# Fitting a minibinder to a Fusobacterium DUF1934 protein

How can a small helical protein cover a surface where oily side chains lie among charged and polar ones? That is the chemical problem posed by this DUF1934 domain-containing protein from Fusobacterium. Its strands and loops present leucines, isoleucines and tyrosines beside groups that need hydrogen-bond partners once water is displaced.

Target sequence: MKVLLKLKTLENQQSLIEKEIKALKKIDGNQIEYIYIDELGRNIIKLFEDSVIIERVGNTKTSLILKKNLETKFRYINQYLNVELSLFTRKLEIHPKGFVTEYTIYQGKEEINKIFISIEEI

Starting binder, 94 residues: MSKKKKKEILKELLKLAEEMEKILDEPEYNFEASEKVLKKAEKLEKKGKETREIAEMVILVVLEYRAPGSILGKGFLKKDLEKIKKIIKEELKK

This is the structural model for those sequences.
């Protein structure tokens, strides 16, 4: 099923991006999946009851697991990088038509960024 | 390609990386400026196989910056770009 997603991101309270994205929506029981393609590859966003997985396959490969109050690890891989990073999810609110999250990315003990993402079907 | 041409391409890529660093330092996203960096890097990518991988490194940073939902953020991209600049400078010494 084709849907239009409104995506908002805010980085460290200063760098707002708003975009509308055409995506394919799949519903399998309690799991919602959004799929879209950009210049970096195929992006797959999986919504579960209490977690969200953001995957990219293509020119870059990564898989973020977002779960409230949990630190998770992920790898960012491309032609010249293969780095392990971690994130801590402070906020995660999942709805039938999207989600809102806030997480902080770390490399080792160093805080890299605080990221806010809101994805909403229009 | 000649050693002179390779060094010329590498110097242009270093300038683009420095331009992208300045773009990353801006408080808001600058898609117009980053598009110009992208197009120039893509043009350099086509000029020769010996510098293609390095040109692709610069391109990937710009694509990540421009991607919907910047999941990694500008901080990560700045660190990545510092590594790319170091690679270019080392290659220029050869």
């Amino acid at each position: 099923m084709k849907v239009l997603l409104k995506l908002k991101t805010l980085e460290n309270q200063q760098s707002l991006i708003e975009k509308e994205i055409k995506a394919l929506k799949k519903i399998d029981g309690n799991q919602i999946e959004y799929i879209y393609i950009d210049e970096l590859g195929r992006n797959i966003i999986k919504l579960f009851e209490d977690s969200v997985i953001i995957e990219r396959v293509g020119n870059t490969k990564t898989s973020l697991i977002l779960k409230k109050n949990l630190e998770t690890k992920f790898r960012y891989i491309n032609q010249y990088l293969n780095v392990e990073l971690s994130l801590f999810t402070r906020k995660l609110e999942i709805h039938p038509k999207g989600f809102v999250t806030e997480y902080t990315i770390y490399q080792g003990k160093e805080e890299i960024n605080k990221i806010f993402i809101s994805i909403e079907e229009i | 390609m000649s050693k002179k041409k390779k060094k010329e391409i590498l110097k242009e890529l270093l300038k683009l990386a420095e331009e992208m660093e300045k773009i990353l330092d801006e408080p808001e996203y600058n898609f117009e400026a980053s598009e110009k960096v992208l197009k120039k890097a893509e043009k350099l990518e086509k000029k020769g196989k010996e510098t293609r991988e390095i040109a692709e490194m610069v391109i990937l940073v710009v694509l990540e910056y421009r991607a919907p939902g910047s999941i990694l953020g500008k901080g990560f991209l700045k660190k990545d770009l510092e590594k790319i600049k170091k690679i270019i400078k080392e290659e220029l010494k050869k």

All structures and outcomes here are computed predictions, not measurements, and real binding may differ. Each step makes substitutions in the reference, the best binder so far, and only a superior variant replaces it. Residues belong to the binder unless marked as the target's.

## The central loop and its approach

Problem 1. Loop residue P68 rests against target K19 and I21. What does P68D do?

Solution. The variant is far inferior by the score. It cannot be placed on the target with confidence. Aspartate might seem to suit a neighboring lysine, but proline's rigidity and nonpolar ring probably matter more.

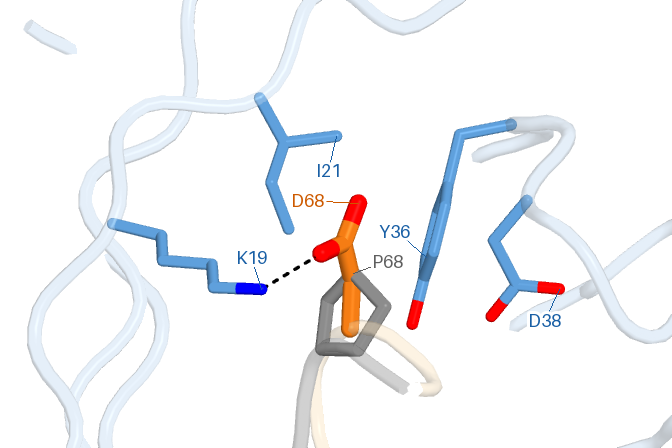
P68D beside target K19, I21, Y36 and D38, with the old side chain gray, the new one orange and target residues blue. Each close-up shows one of several predicted models, with close polar atoms joined by dashes; the text goes by what most predictions agree on, which may be fewer bonds.

Problem 2. In the same loop, I71 touches target L64, and its backbone hydrogen-bonds to target Y103. How does I71K fare?

Solution. By the score, it is far inferior. No reliable arrangement of the complex emerges. Lysine could offer the same backbone bond, so the likely trouble is burying a charge among hydrophobic side chains.

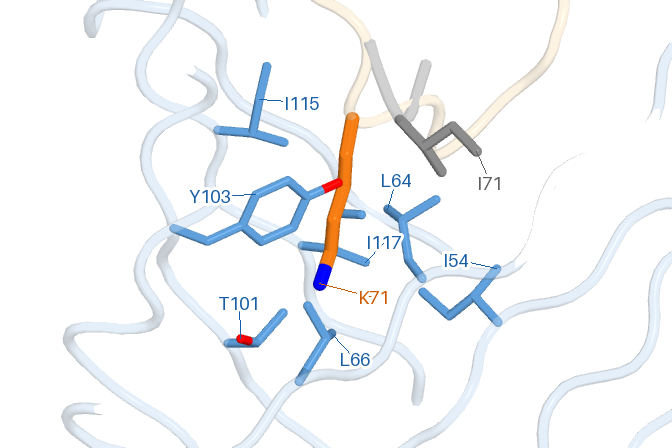
I71K, laid onto the earlier design's pose, among target I54, L64, Y103, I115 and I117.

Problem 3. What follows from combining L63Q in helix 3 with L72V in the loop?

Solution. The pair is superior by the score, and both substitutions enter the reference. Q63 keeps leucine's contacts with target E39 and L40, while position 72 goes from touching target F74 and Y76 to target Y76 and I105. An amide may suit the acidic neighbor, and valine keeps the loop nonpolar, but neither can be credited separately.

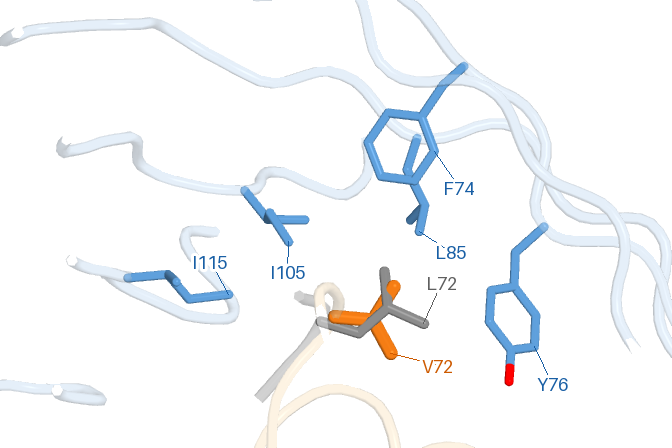
L72V with target F74, Y76 and I105.

## The helices around target Q79 and Y80

Problem 4. E56, in helix 3, only grazes target Q79. Does E56H matter?

Solution. The score is essentially unchanged, so E56 stays. Histidine lies more fully against target Q79, but contact with this polar loop residue apparently adds little.

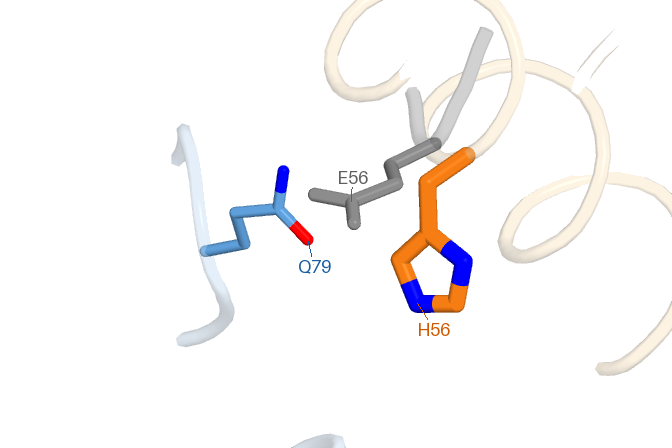
E56H next to target Q79.

Problem 5. Its neighbor M57 leans on target Y80. What is the effect of M57V?

Solution. This step is far inferior by the score. Valine touches target Q79 and Y80, and E53 and I54 also reach that tyrosine. However, L60 loses target Y80, F31 loses target K19, and P68 loses target I21. Replacing flexible methionine with a short, branched residue may shift how the whole binder sits.

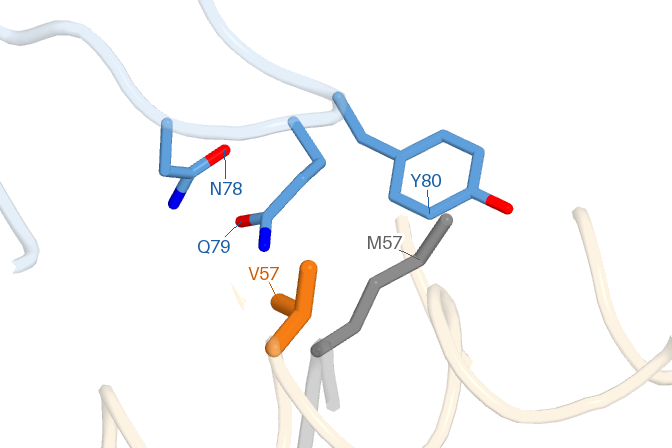
M57V beside target N78, Q79 and Y80.

Problem 6. K83, in helix 4, scarcely reaches target V83. How does K83Y compare?

Solution. K83Y is superior by the score and is carried forward. Tyrosine settles against target Y80 and L81. Its broad ring plausibly covers this aromatic and aliphatic patch better than a slender, charged lysine can.

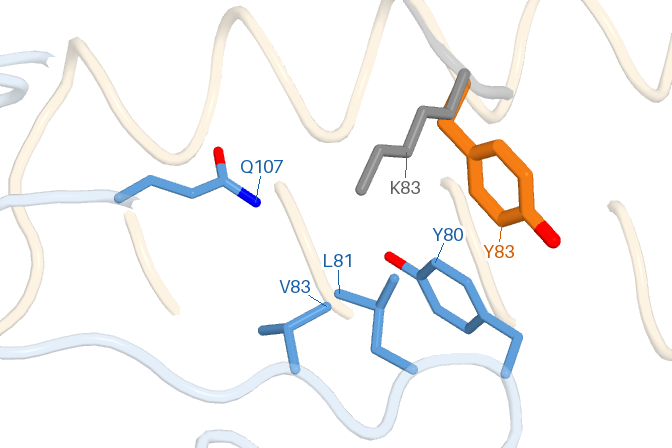
K83Y with target Y80, L81, V83 and Q107.

Problem 7. E53, in helix 3, has no consistent partner on the target. What comes of E53D?

Solution. The variant is about level by the score and is not kept. D53 gains a backbone hydrogen bond to target Q79. As at position 56, extra contact with that glutamine brings no clear benefit.

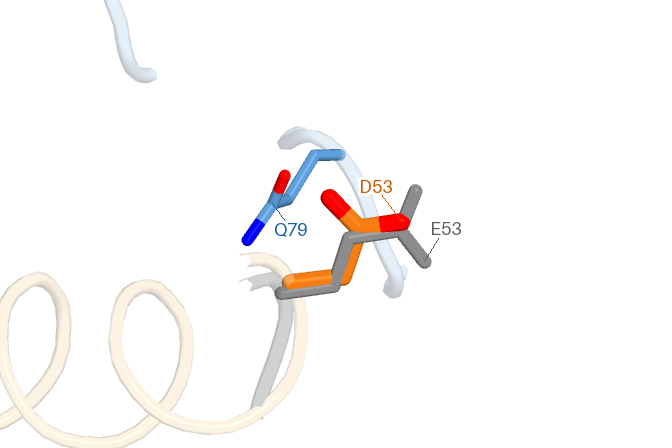
E53D near target Q79.

## Helix 3 and the surface around target L40

Problem 8. What happens when the loop substitution A67P accompanies Y83K in helix 4?

Solution. Together they are far inferior by the score. Position 67 trades faint contact with target D38 and L40 for faint contact with target K19. Restoring K83 gives up the ring's packing against target Y80 and L81, and D80 loses its hydrogen bond to target Y80. Step 6 suggests that the reversal explains part of the drop; proline's restricted backbone may add to it.

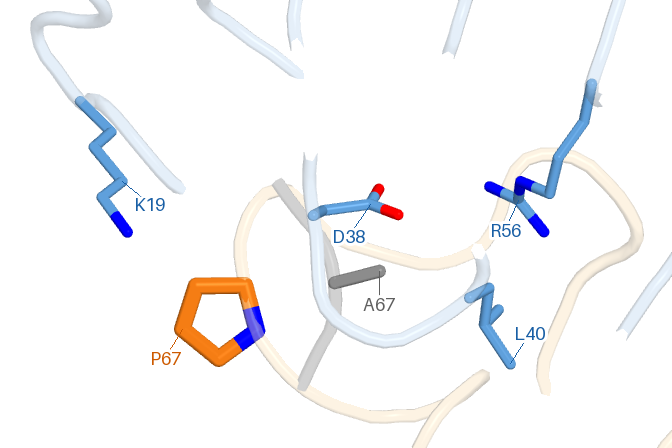
A67P with target K19, D38, L40 and R56.

Problem 9. E64 forms a salt bridge with target R56. How does helix 3 respond to M57W with E64Q?

Solution. The result is far inferior by the score. W57 reaches target L81 as well as target Y80. Q64 still touches target L40 and hydrogen-bonds to target Y76, and it adds a bond to target T60, but the salt bridge disappears. Q63 also leaves target E39 and L40. Lost charge pairing, tryptophan's bulk or both could be responsible.

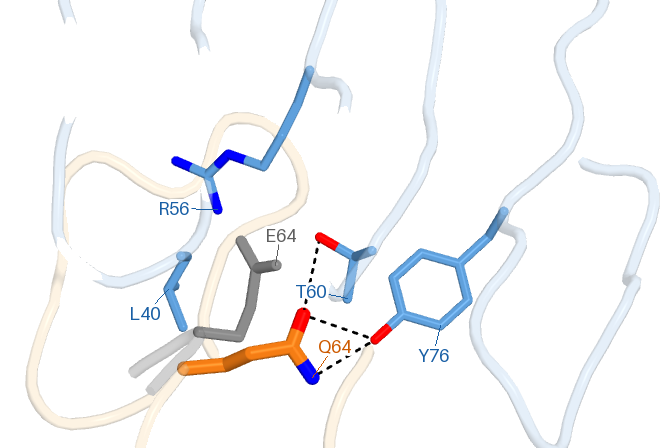
E64Q among target L40, R56, T60 and Y76.

Problem 10. L60 lies against the target loop of N78, Q79 and Y80. What do L60I and Q63F do together in helix 3?

Solution. They make the design inferior by the score. I60 only skims the target, while F63 meets the same target residues as glutamine, E39 and L40. Looser packing at position 60 is a plausible cause, although this step does not isolate it.

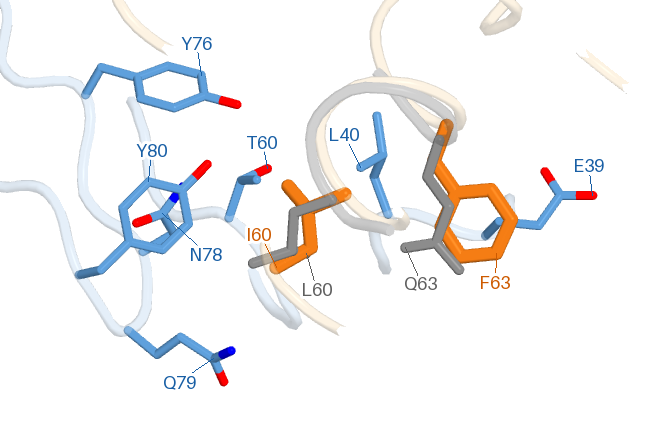
L60I and Q63F with target E39, L40, N78, Q79 and Y80.

Problem 11. What about L60V alone?

Solution. By the score, valine is far inferior to leucine. It gives up the packing against target N78, Q79 and Y80, merely brushing target L40 and T60, and F76 loses target L81. Valine is shorter and branches nearer the backbone, so it probably cannot span the gap.

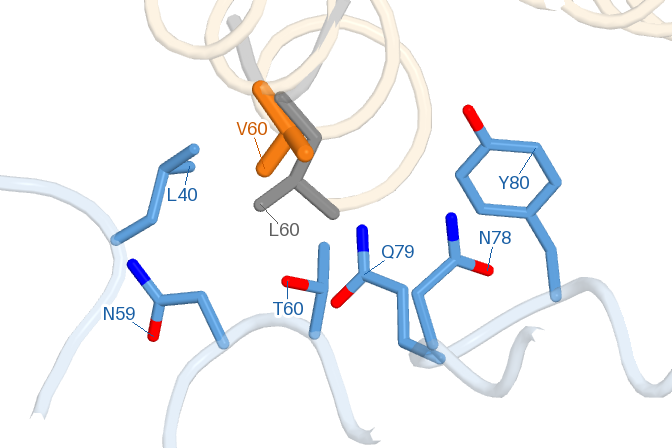
L60V with target L40, T60, N78, Q79 and Y80.

Problem 12. Q63 sits beside target E39 and L40. How does Q63R fare?

Solution. The two designs are comparable by the score, and Q63 remains. Arginine touches both residues without forming a salt bridge to the glutamate. Opposite charges need not pair simply because they are close, and this position seems to accept either long polar side chain.

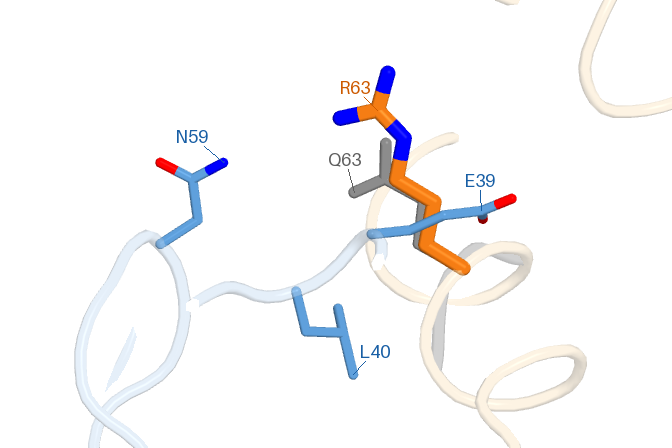
Q63R beside target E39, L40 and N59.

## Helix 4 and contacts along the target strands

Problem 13. K74, early in helix 4, hydrogen-bonds to target S15 and meets target E11 through packing and a backbone hydrogen bond. What does K74Y do?

Solution. It proves far inferior by the score. The binder's placement becomes uncertain, leaving no new contacts to interpret. A rigid aromatic ring may fit this polar spot less well than a flexible, positively charged chain.

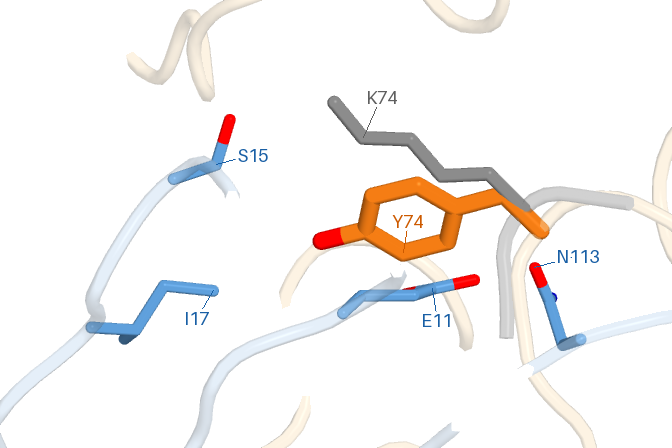
K74Y with target E11, S15, I17 and N113.

Problem 14. G75 makes a backbone hydrogen bond to target N113. What is the effect of adding a methyl group through G75A?

Solution. The score hardly moves, and glycine is retained. Alanine touches target I112 and N113, and its backbone bonds to target E11 instead. Meanwhile, K74 stops packing against target E11 and F76 loses target L81, so gains and losses may cancel.

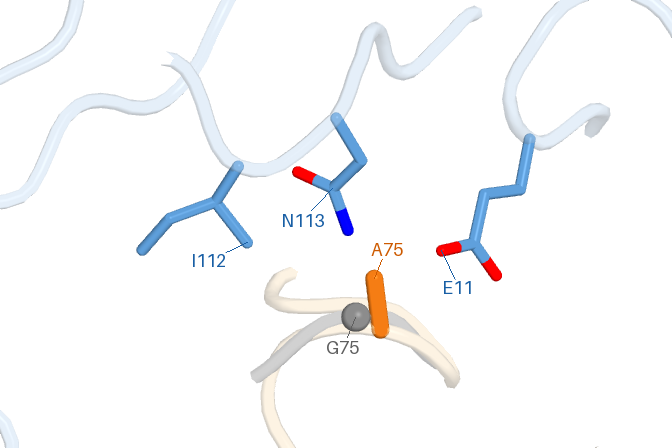
G75A beside target E11, I112 and N113.

Problem 15. How does P27I, in an earlier loop, work alongside L60F in helix 3?

Solution. This combination is far inferior by the score. I27 preserves the backbone bond to target S15 and adds contact with target Q14. F60 keeps target N78 but exchanges target Q79 and Y80 for target N59 and T60, while Q63 loses target E39 and L40. A preference for leucine's shape would fit all the variants at position 60, though P27I may contribute here.

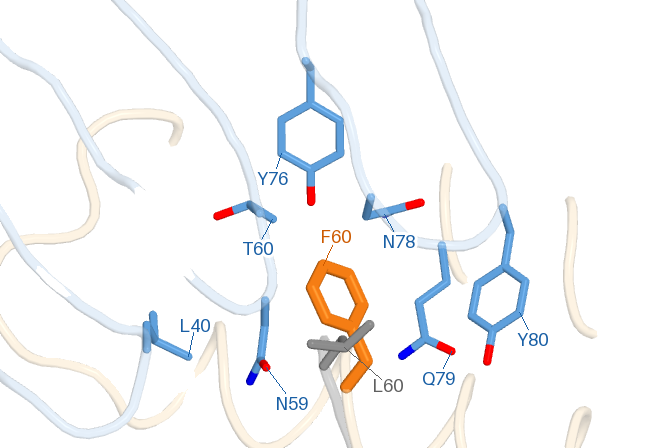
L60F among target N59, T60, N78, Q79 and Y80.

Problem 16. Loop residue Y29 hydrogen-bonds to target E11 and covers target S15 and I17. What follows from Y29S with K74F?

Solution. The design is far inferior by the score. The prediction finds no dependable way to seat it. Serine lacks tyrosine's reach, and phenylalanine lacks lysine's charge and hydrogen-bonding tip. The outcome echoes K74Y, but either substitution could be disruptive.

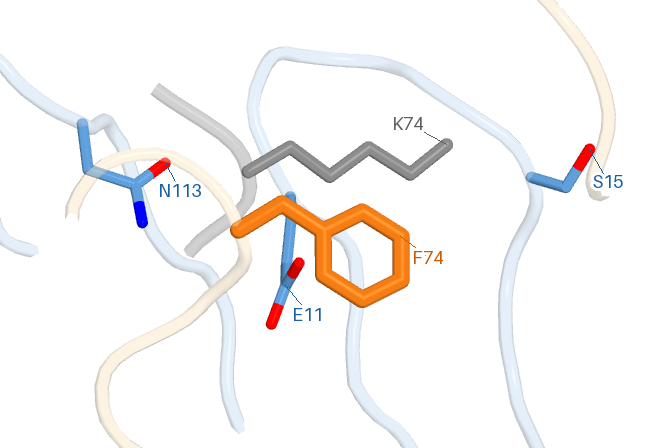
K74F with target E11, S15 and N113.

## The hydrophobic patches of the sheet

Problem 17. F76, in helix 4, nestles among target Y76, L81, V83 and L85. How does F76K compare?

Solution. Lysine is far inferior by the score. Of those partners it keeps only target Y76 and L85, and both D80 and Y83 lose contact with target Y80. A narrow, charged side chain probably fills this hydrophobic pocket poorly and unsettles the helix's other contacts.

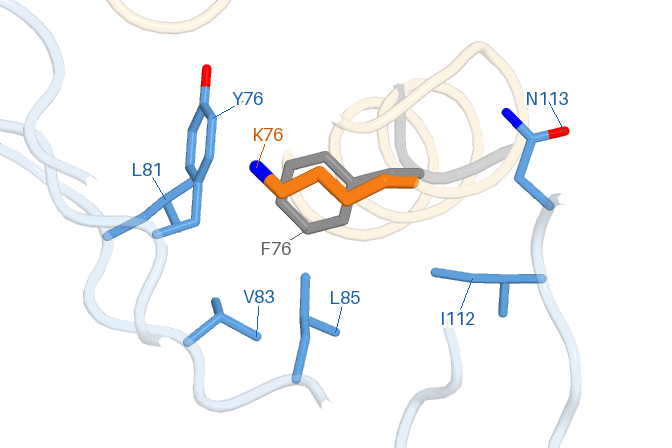
F76K among target Y76, L81, V83 and L85.

Problem 18. What happens with the uncharged substitution F76M?

Solution. It too is far inferior by the score. Methionine touches target Y76, L85 and I112 but, like lysine, misses target L81 and V83. L60 also loses target N78. Hydrophobicity alone appears insufficient: both variants point to a need for the ring's breadth and shape.

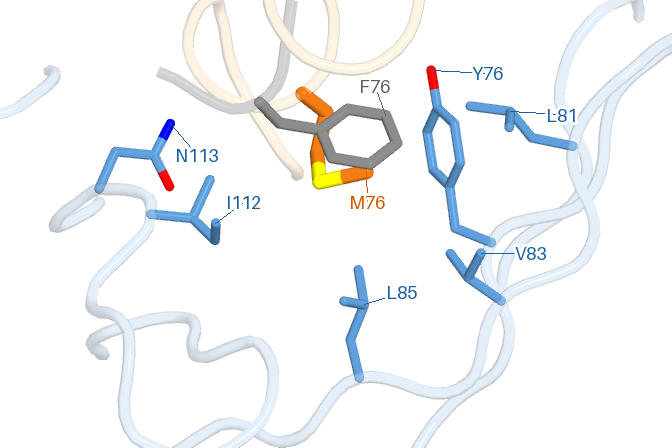
F76M with target Y76, L81, V83, L85 and I112.

Problem 19. G69, in the central loop, makes only glancing contact with target L7 and T9. What does G69L do?

Solution. The variant is superior by the score and becomes the reference. Leucine reaches target L7, I117 and I119, probably burying nonpolar strand surface that glycine leaves uncovered. Neighboring S70 gains contact with target T9 and a hydrogen bond to target E11. Y29 now packs against that glutamate, while K74 ceases to.

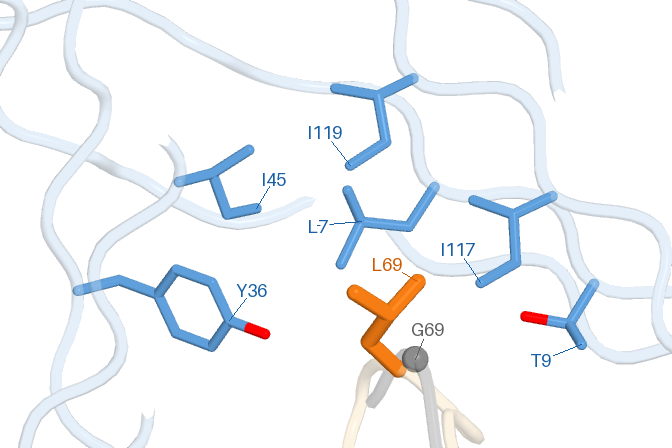
G69L with target L7, T9, I117 and I119.

## The whole interface

The best design overall carries L63Q, G69L, L72V and K83Y. It is far superior to the start by the score, and its interface is predicted with confidence.

Final sequence: MSKKKKKEILKELLKLAEEMEKILDEPEYNFEASEKVLKKAEKLEKKGKETREIAEMVILVVQEYRAPLSIVGKGFLKKDLEYIKKIIKEELKK

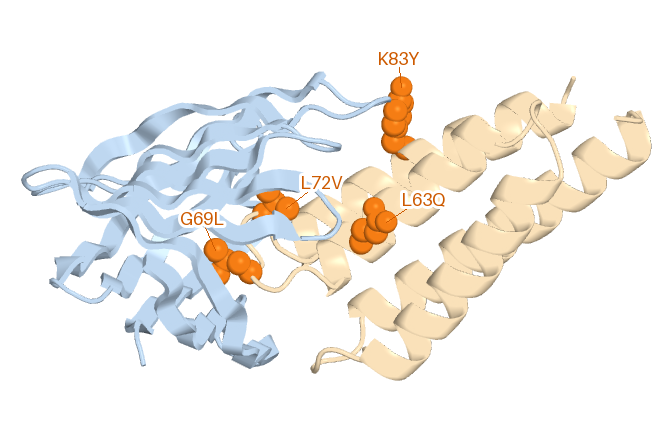
The final complex, with the target pale blue, the binder pale orange and side chains that differ from the start as orange spheres.

The predictions favor a central loop that lays nonpolar side chains on the target's strands: proline at 68, leucine at 69, isoleucine at 71 and an aliphatic residue such as valine at 72. From the helices, they favor phenylalanine at 76 in the hydrophobic pocket, with M57, L60 and an aromatic Y83 gathered around target Y80.

Around this packing, the favored design keeps polar partners: E64 with target R56, K79 with target E110, D80 with target Y80, and Y29 and K74 with target E11 and S15. Position 63 accepts glutamine or arginine, and positions 53, 56 and 75 tolerate the substitutions tried.

For predicted binding, the changes to avoid are aspartate at 68, lysine at 71, loss of the ring at 76, an aromatic residue at 74, and reshaped side chains at 57 or 60. The predictions favor covering open hydrophobic surface while the established packing and polar partnerships stay in place.